Student: A phenylalanine sits on a strand of the target, beside a helix rich in small and nonpolar side chains. The target is an ExbD/TolR family protein from Moraxella atlantae, possibly just one domain, and the binder is an antibody Fv.

Target sequence: MQISIDKNGQLFWDDTAITFAELDTRFAEQGRLAEPPTIQLCADQDSRYDTVAQVLATASQNQLTKIAFVNDL

Starting design: VH: EVQLVESGGGLVQPGGSLRLSCAASGFTFSSYPMHWVRQAPGKGLEWVARIDPDDGSTRYADSVKGRFTISADTSKNTAYLQMNSLRAEDTAVYYCAKLFPFENWYYFDVWGQGTLVTVSS VL: DIQMTQSPSSLSASVGDRVTITCRASQDIYHYYLDSLAWYQQKPGKAPKLLIYWAAFLQSGVPSRFSGSGSGTDFTLTISSLQPEDFATYYCQQGKSSPYTFGQGTKVEIK

Structure prediction before any mutation:
């Protein structure tokens, strides 16, 4: 799946806008899979620090540790 | 629940050899690079070596390159540091450490208790 | 190699004081949208403990009186109200490229 962060800090799961609460729930479901997926992360340059870190922390808390950074938002 | 337990430290003469072990539990061993970090008495921390258990790739600090060999046995969840041609300056507590969950940044979130290696005549 | 320089080498402070420790990298340690800086606490006879990663993000279980700041090459660890259990040596560390280097350490003594 792809997680996108736009310049305003809005999260997207693939193309669908989500909240951090929804992100946590969906990551928990993915983390329980026998082979947890690689997260494709596409972040706007202007929103990188706090939001990127929070997304990654949420992923780690749900046993999702494989991250591929994608350049295009 | 994540644990790393080092063993194999001791007293050895210059030019001697030792093999350190790091037994890991509580995580998927093949998913995380394992590291050795050492600390000479009264001194700071020095990274020594890493191994990726899934493909066996390794990296070493220049101070130990050619003398130390890091390896892993995924069937035993154990990393090893073979130390050859030991010198007095290798005297240190040796810690094994687990890489932070994301391989993109090399921090160490879990450390073992350390094992002391003393190289002395 | 990226050199990490801490200041001060040691300090003494009273319980309740605000303490700051600085760390300077010899080159930019920004990597994948985040600064590749960690802070560790080490008490005598114990292994280091990760406090802060990505310059400012608190490891689980670390008290909120610890905070990190800075970017690029200049970073700061702050203890907002020093407690007796904070007697330790603190290390910064860059995680961008091998060799993954540590600062020389800052020893914090409680008066």
């Amino acid at each position: 799946m792809q997680i996108s962060i736009d310049k305003n800090g809005q999260l997207f799961w693939d193309d669908t806008a989500i909240t951090f609460a929804e992100l946590d729930t969906r990551f928990a479901e993915q983390g329980r899979l026998a082979e947890p997926p690689t997260i494709q992360l596409c972040a706007d340059q202007d929103s990188r620090y706090d939001t990127v870190a929070q997304v990654l922390a949420t992923a780690s808390q749900n046993q999702l540790t494989k991250i591929a950074f994608v350049n295009d938002l | 629940e994540v644990q790393l337990v080092e063993s194999g430290g001791g007293l050895v003469q210059p030019g001697g050899s030792l093999r350190l072990s790091c037994a890991a539990s509580g995580f998927t061993f093949s998913s995380y690079p394992m590291h050795w970090v050492r600390q000479a008495p009264g001194k700071g921390l020095e990274w020594v070596a890493r191994i990726d258990p899934d493909d066996g790739s390794t990296r070493y600090a220049d101070s130990v390159k050619g003398r130390f060999t890091i390896s892993a046995d995924t069937s035993k969840n154990t990393a090893y540091l073979q130390m050859n041609s030991l010198r007095a300056e290798d005297t240190a507590v040796y810690y094994c450490a687990k890489l932070f969950p994301f391989e993109n940044w090399y921090y160490f979130d879990v450390w073992g208790q350390g094992t002391l290696v003393t190289v002395s005549s | 190699d990226i050199q990490m320089t801490q200041s001060p080498s040691s300090l003494s402070a009273s319980v309740g004081d605000r303490v700051t420790i600085t760390c300077r990298a010899s080159q930019d340690i920004y990597h994948y949208y985040l600064d590749s800086l960690a802070w560790y606490q080490q008490k005598p006879g114990k292994a280091p403990k990760l406090l802060i990663y990505w310059a400012a993000f608190l490891q689980s279980g670390v008290p909120s009186r610890f905070s990190g700041s800075g970017s690029g090459t200049d970073f700061t660890l702050t203890i907002s109200s020093l407690q007796p259990e904070d007697f330790a040596t603190y290390y910064c560390q860059q995680g961008k490229s091998s060799p993954y280097t540590f600062g020389q350490g800052t020893k914090v003594e409680i008066k």

Tutor: All the structures here are computed, so read every effect on binding as a prediction. HC and LC mark the binder's heavy and light chains, each numbered sequentially, and unprefixed residues are the target's. That phenylalanine, F69, meets HC N104, HC W105, LC Y32 and LC Y33. HC F102 spans helix and strand, while LC L34, LC W54 and LC F57 lie along the helix.

Student: Do HC W105I and LC Y33F make a better or a worse binder?

Tutor: A worse one, by prediction. HC W105 covered L56 and F69, while LC Y33 touched A43, V52 and F69 and hydrogen-bonded to the A43 backbone. The variant has no reliable pose, and either the smaller side chain or the missing hydroxyl could be responsible.

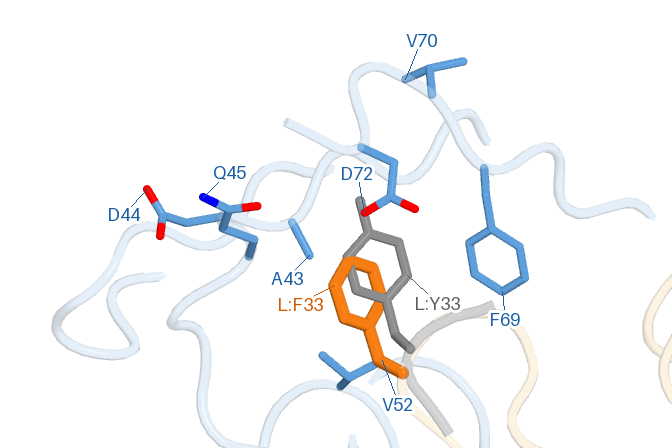
LC Y33F near A43, V52 and F69, with the old side chain gray, the new one orange and target residues blue. Here and below, any dashes link polar atoms that lie close in one sampled model; some don't hold up in repeat predictions, and the text doesn't count them.

Student: True or false: HC F102Y with LC Y33W weakens binding.

Tutor: True, it is predicted to weaken, and its placement is uncertain. HC F102 lay against L56, S60, T65 and I67. Adding a hydroxyl there, or a larger ring at LC 33, may crowd the interface.

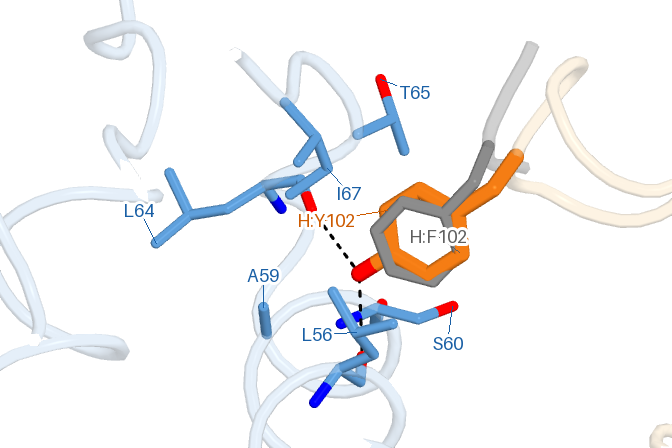
HC F102Y beside L56, S60, T65 and I67.

Student: Is HC N104Y, HC W105F, LC Y33G and LC D35F an improvement?

Tutor: No, a predicted regression, with no dependable pose. Three of these positions touched F69, and glycine strips one of its side chain, but the four effects cannot be separated.

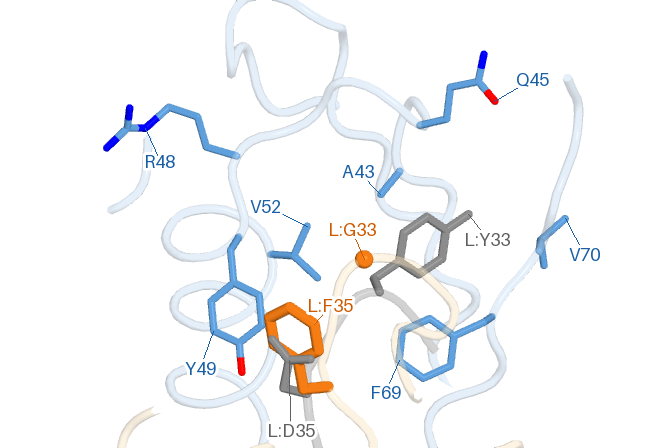
LC Y33G and LC D35F near Y49, V52 and F69.

Student: Better or worse with HC N104I and LC Y33K?

Tutor: Worse in the modelling, which cannot place it firmly. Both original residues touched F69, and lysine's charge may be unwelcome beside that ring and V52.

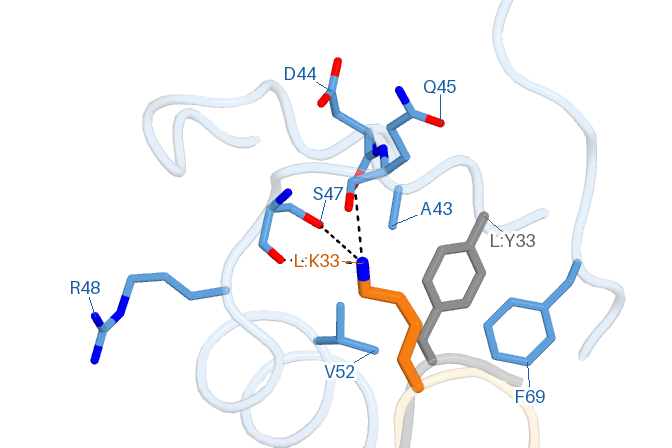
LC Y33K near A43, V52 and F69.

Student: True or false: HC S31T with LC Y53M binds more weakly.

Tutor: False; predicted binding barely shifts. HC 31 goes from grazing K66 to resting on T65, and framework position LC 53 makes no lasting contact either way. Small gains at T65 and S60 may offset LC Y33 losing V52. The starting sequence remains the working design.

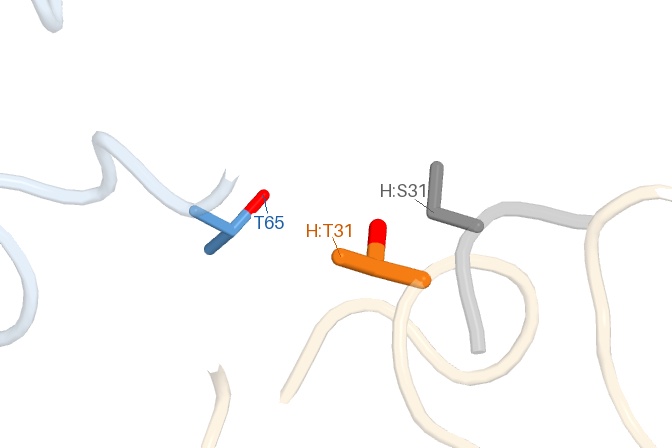
HC S31T beside T65.

Student: Does combining HC F102D, LC Y30G, LC L34V and LC Y53F improve things?

Tutor: No, the prediction worsens and the pose is unresolved. Aspartate puts a charge where a ring met L56 and I67, and valine shortens the side chain that reached Y49 and A53. Both are plausible costs; the other two positions had no stable contact.

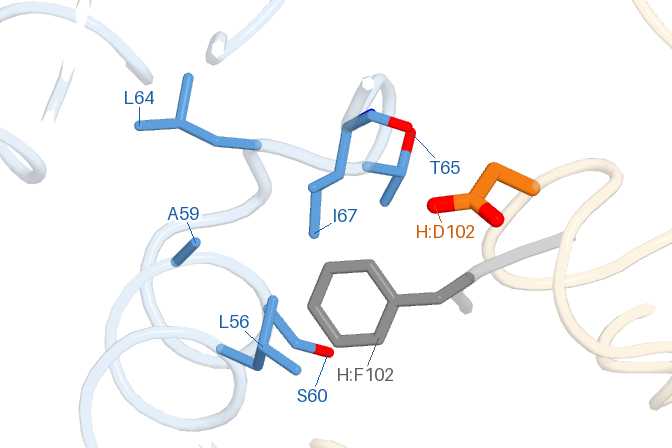
HC F102D among L56, S60, T65 and I67.

Student: Which way do LC Y33G and LC A56G move it?

Tutor: Toward weaker predicted binding, without a trustworthy pose. LC A56 had no regular contact, so I suspect the loss of LC Y33 against A43, V52 and F69, although glycines can also loosen loops.

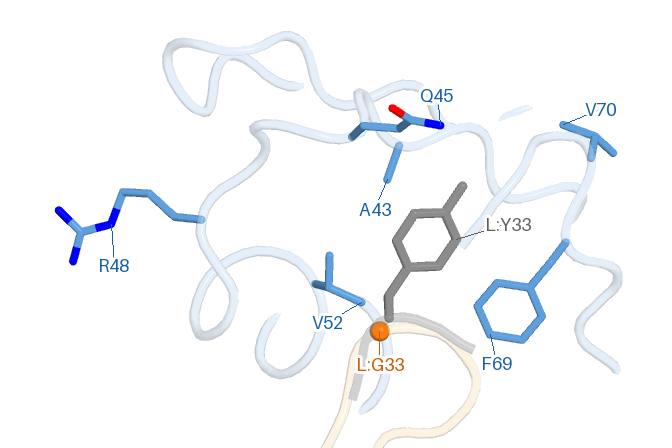
LC Y33G near A43, V52 and F69.

Student: True or false: HC F102I with HC W105F makes a weaker binder.

Tutor: True, as computed, and no clear pose emerges. Both substitutions shrink side chains that covered L56, suggesting that nonpolar character alone is not enough.

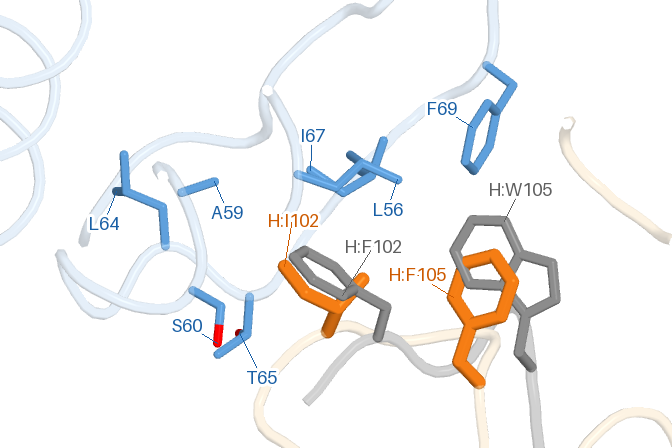
HC F102I and HC W105F near L56, I67 and F69.

Student: Is HC P101Q with HC Y106D an improvement?

Tutor: Yes, a predicted improvement. Proline touched T65; glutamine instead lies against S60 and hydrogen-bonds to it, while HC Y32 picks up T65. HC 106 has no lasting contact before or after, though it could contribute indirectly. Both enter the working design.

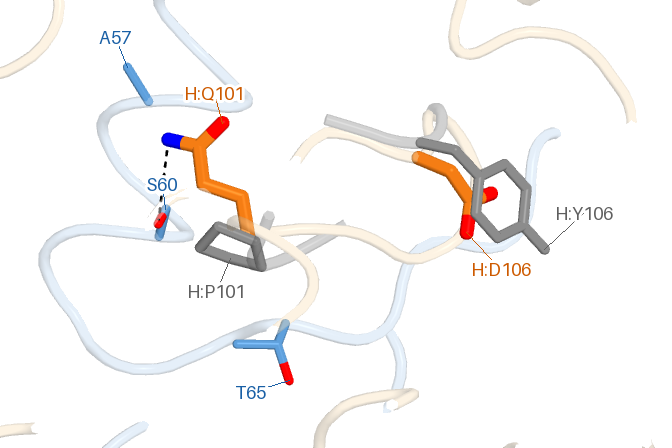
HC P101Q and HC Y106D, with A57, S60 and T65.

Student: Better or worse with HC S31D and LC L34G?

Tutor: Much worse, by prediction, with no settled pose. HC S31 had no firm contact, whereas LC L34 covered Y49 and A53, so glycine probably leaves that part of the helix bare.

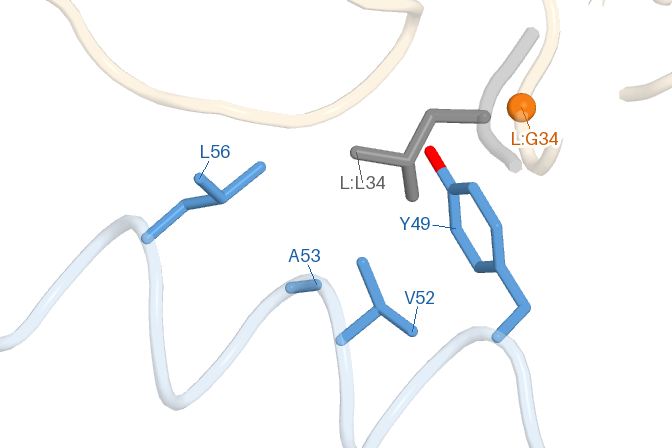
LC L34G beside Y49, V52 and A53.

Student: True or false: LC Y33L with LC F57L weakens binding.

Tutor: False, it is predicted to strengthen. LC L33 gives up A43, hydrogen bond included, but keeps V52 and F69, and LC L57 still meets A53. HC W105 gains I67, LC L34 gains V52, and LC D35 forms a backbone hydrogen bond with Y49. Perhaps the smaller leucines let their neighbours settle closer. Both are kept.

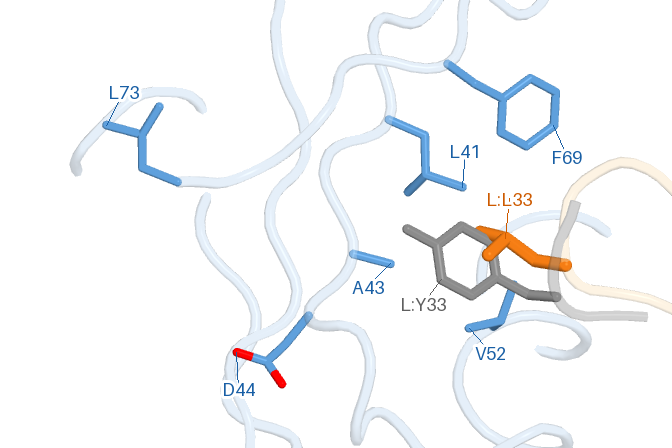
LC Y33L near A43, V52 and F69.

Student: Do HC F102V, LC Y32L, LC L33I and LC D35G improve on that?

Tutor: No, a large predicted regression that leaves the pose uncertain. Rings disappear from beside L56 and F69, LC 33 changes shape, and glycine may loosen the backbone bonded to Y49. No single cause stands out.

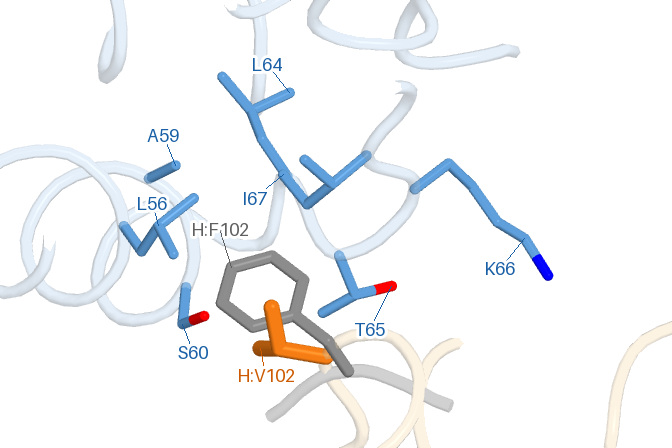
HC F102V among L56, S60, T65 and I67.

Student: Better or worse with HC Q101P, HC N104F, HC Y107F and LC D35E?

Tutor: Better, the modelling says. HC F104 rests on F69, which asparagine only brushed, and the longer LC E35 leans on Y49 while keeping the backbone bond. The restored proline touches S60 and T65, so glutamine is dispensable here. HC 107 remains without steady contact, HC Y32 loses T65, and LC L33 adds A43 and D44. Fuller cover of the target's two rings may explain the gain. All four carry forward.

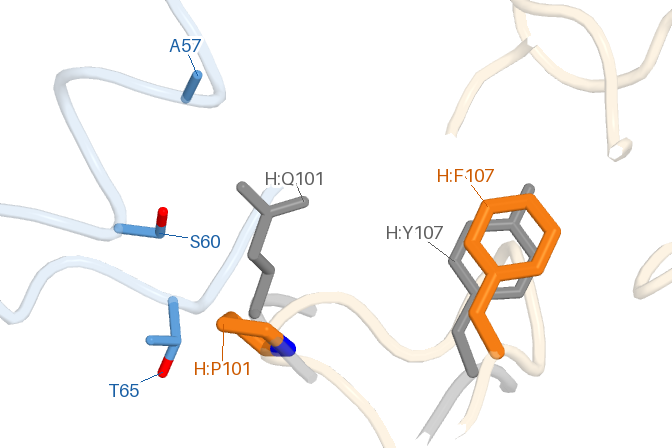
HC Q101P and HC Y107F, with A57, S60 and T65.

Student: True or false: HC P33A with HC F100L weakens binding.

Tutor: False, predicted binding is stronger. Neither position makes steady contact before or after, yet HC Y32 regains T65 and HC F102 reaches K66. The effect is presumably indirect, through loop shape. Both join the working design.

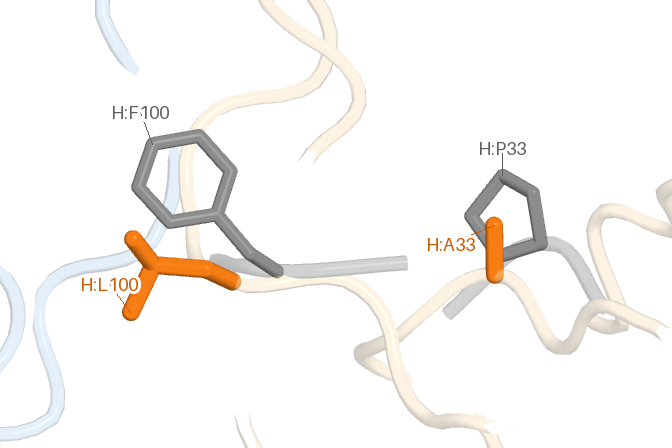
HC P33A and HC F100L, with no target residue close enough to draw.

Student: Is HC W105F with LC L33G an improvement?

Tutor: No, a steep predicted decline, with no reliable placement. HC W105 covered L56, I67 and F69, and LC L33 lay among A43, D44, Q45, V52, F69 and L73. Shrinking both probably uncovers F69 and its surroundings.

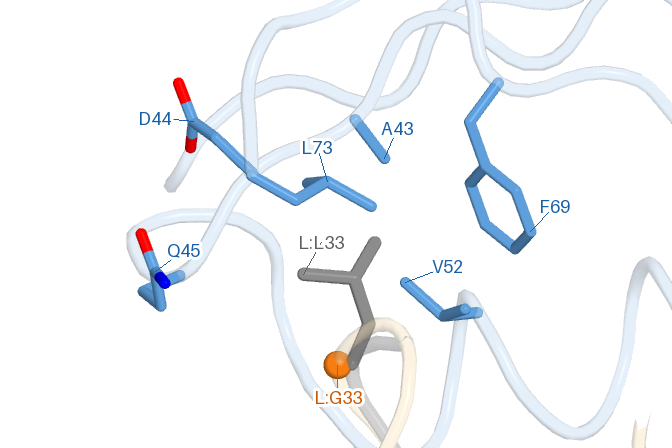
LC L33G, overlaid on the earlier design's pose, near A43, V52, F69 and L73.

Student: Better or worse with HC F102L and LC Y32F?

Tutor: Far worse, as modelled. Leucine loses only K66, LC F32 still meets F69, and LC L33 slips off Q45. Hydrogen bonds even appear from HC Y32 to Q63 and from HC E103 to the I67 backbone. These contacts do not explain so large a drop.

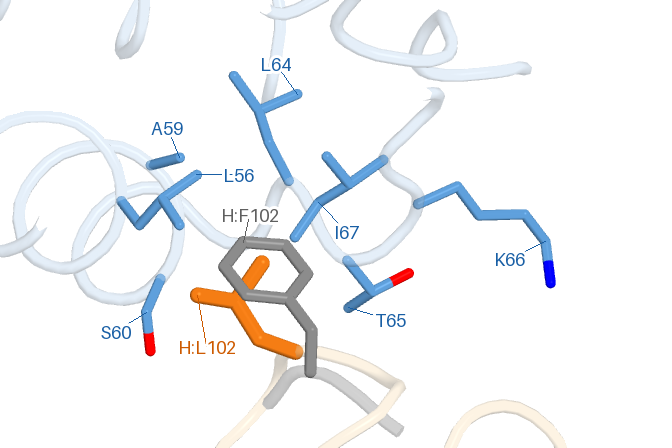
HC F102L beside L56, S60, T65, K66 and I67.

Student: True or false: HC F102L with LC L33I weakens binding.

Tutor: True, and the predicted loss is large. HC L102 keeps only S60, LC I33 keeps only V52 and F69, and HC W105 loses I67, although HC E103 again bonds to that residue's backbone. Leucine lacks the ring's breadth and isoleucine branches nearer the backbone, so both may fit less well.

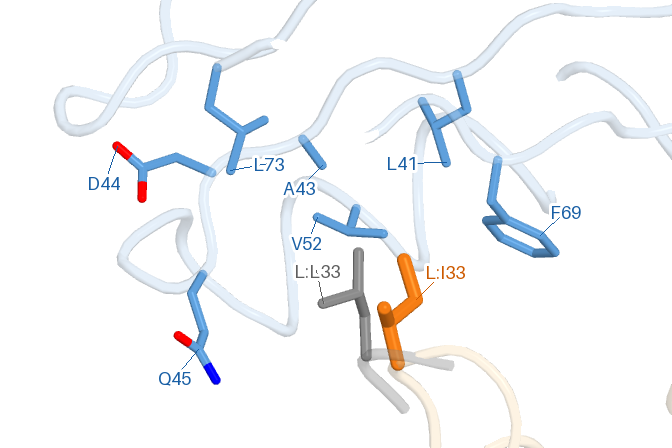
LC L33I near A43, V52, F69 and L73.

Student: Do HC Y32I and LC Y53G improve binding?

Tutor: No, a large predicted regression. Isoleucine loses the tyrosine's contact with T65, and glycine loses a glancing one with A57. Those losses look modest, so the tyrosines may also support neighbouring loops.

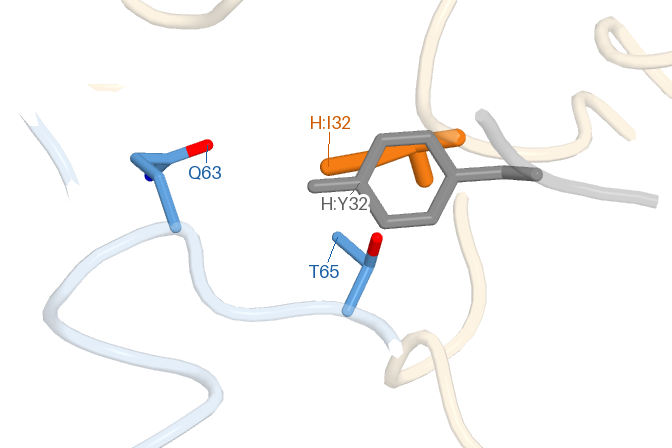
HC Y32I near Q63 and T65.

Student: Which design is best overall?

Tutor: The working design carrying HC P33A, HC F100L, HC N104F, HC Y106D, HC Y107F, LC Y33L, LC D35E and LC F57L. It is predicted to bind far better than the start, and its interface is modelled with confidence.

Final design: VH: EVQLVESGGGLVQPGGSLRLSCAASGFTFSSYAMHWVRQAPGKGLEWVARIDPDDGSTRYADSVKGRFTISADTSKNTAYLQMNSLRAEDTAVYYCAKLLPFEFWDFFDVWGQGTLVTVSS VL: DIQMTQSPSSLSASVGDRVTITCRASQDIYHYLLESLAWYQQKPGKAPKLLIYWAALLQSGVPSRFSGSGSGTDFTLTISSLQPEDFATYYCQQGKSSPYTFGQGTKVEIK

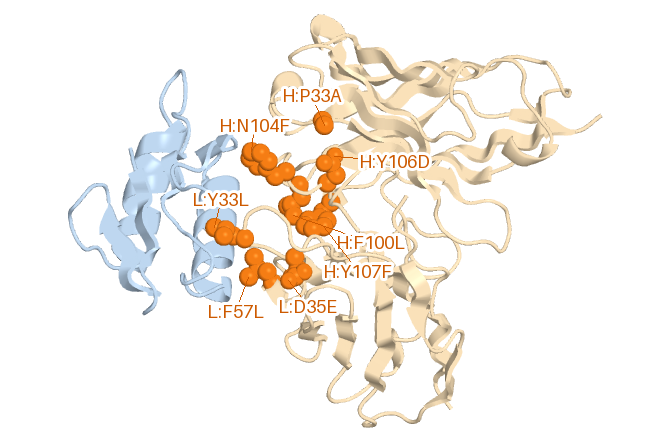
The whole final complex, with the target pale blue, the binder pale orange and side chains that differ from the start as orange spheres.

Student: So what does this target want from a binder?

Tutor: The predictions favor broad nonpolar cover of helix and strand. That means phenylalanine at HC 102 across L56, S60 and I67, tryptophan at HC 105 over L56, I67 and F69, and rings at HC 104 and LC 32 against F69. Leucine suits LC 33, between V52 and F69, and LC 34, against Y49 and A53. LC E35 and LC W54 hold Y49 through backbone hydrogen bonds, LC L57 meets A53, and HC Y32 and HC P101 cover T65.

They disfavor designs that replace HC F102, shrink HC W105, put glycine at LC 33 or LC 34, or bring charge to HC 102 or LC 33. Extra hydrogen bonds do not make up for lost packing in these models. Since every substitution came with others, each preference is an inference from combinations.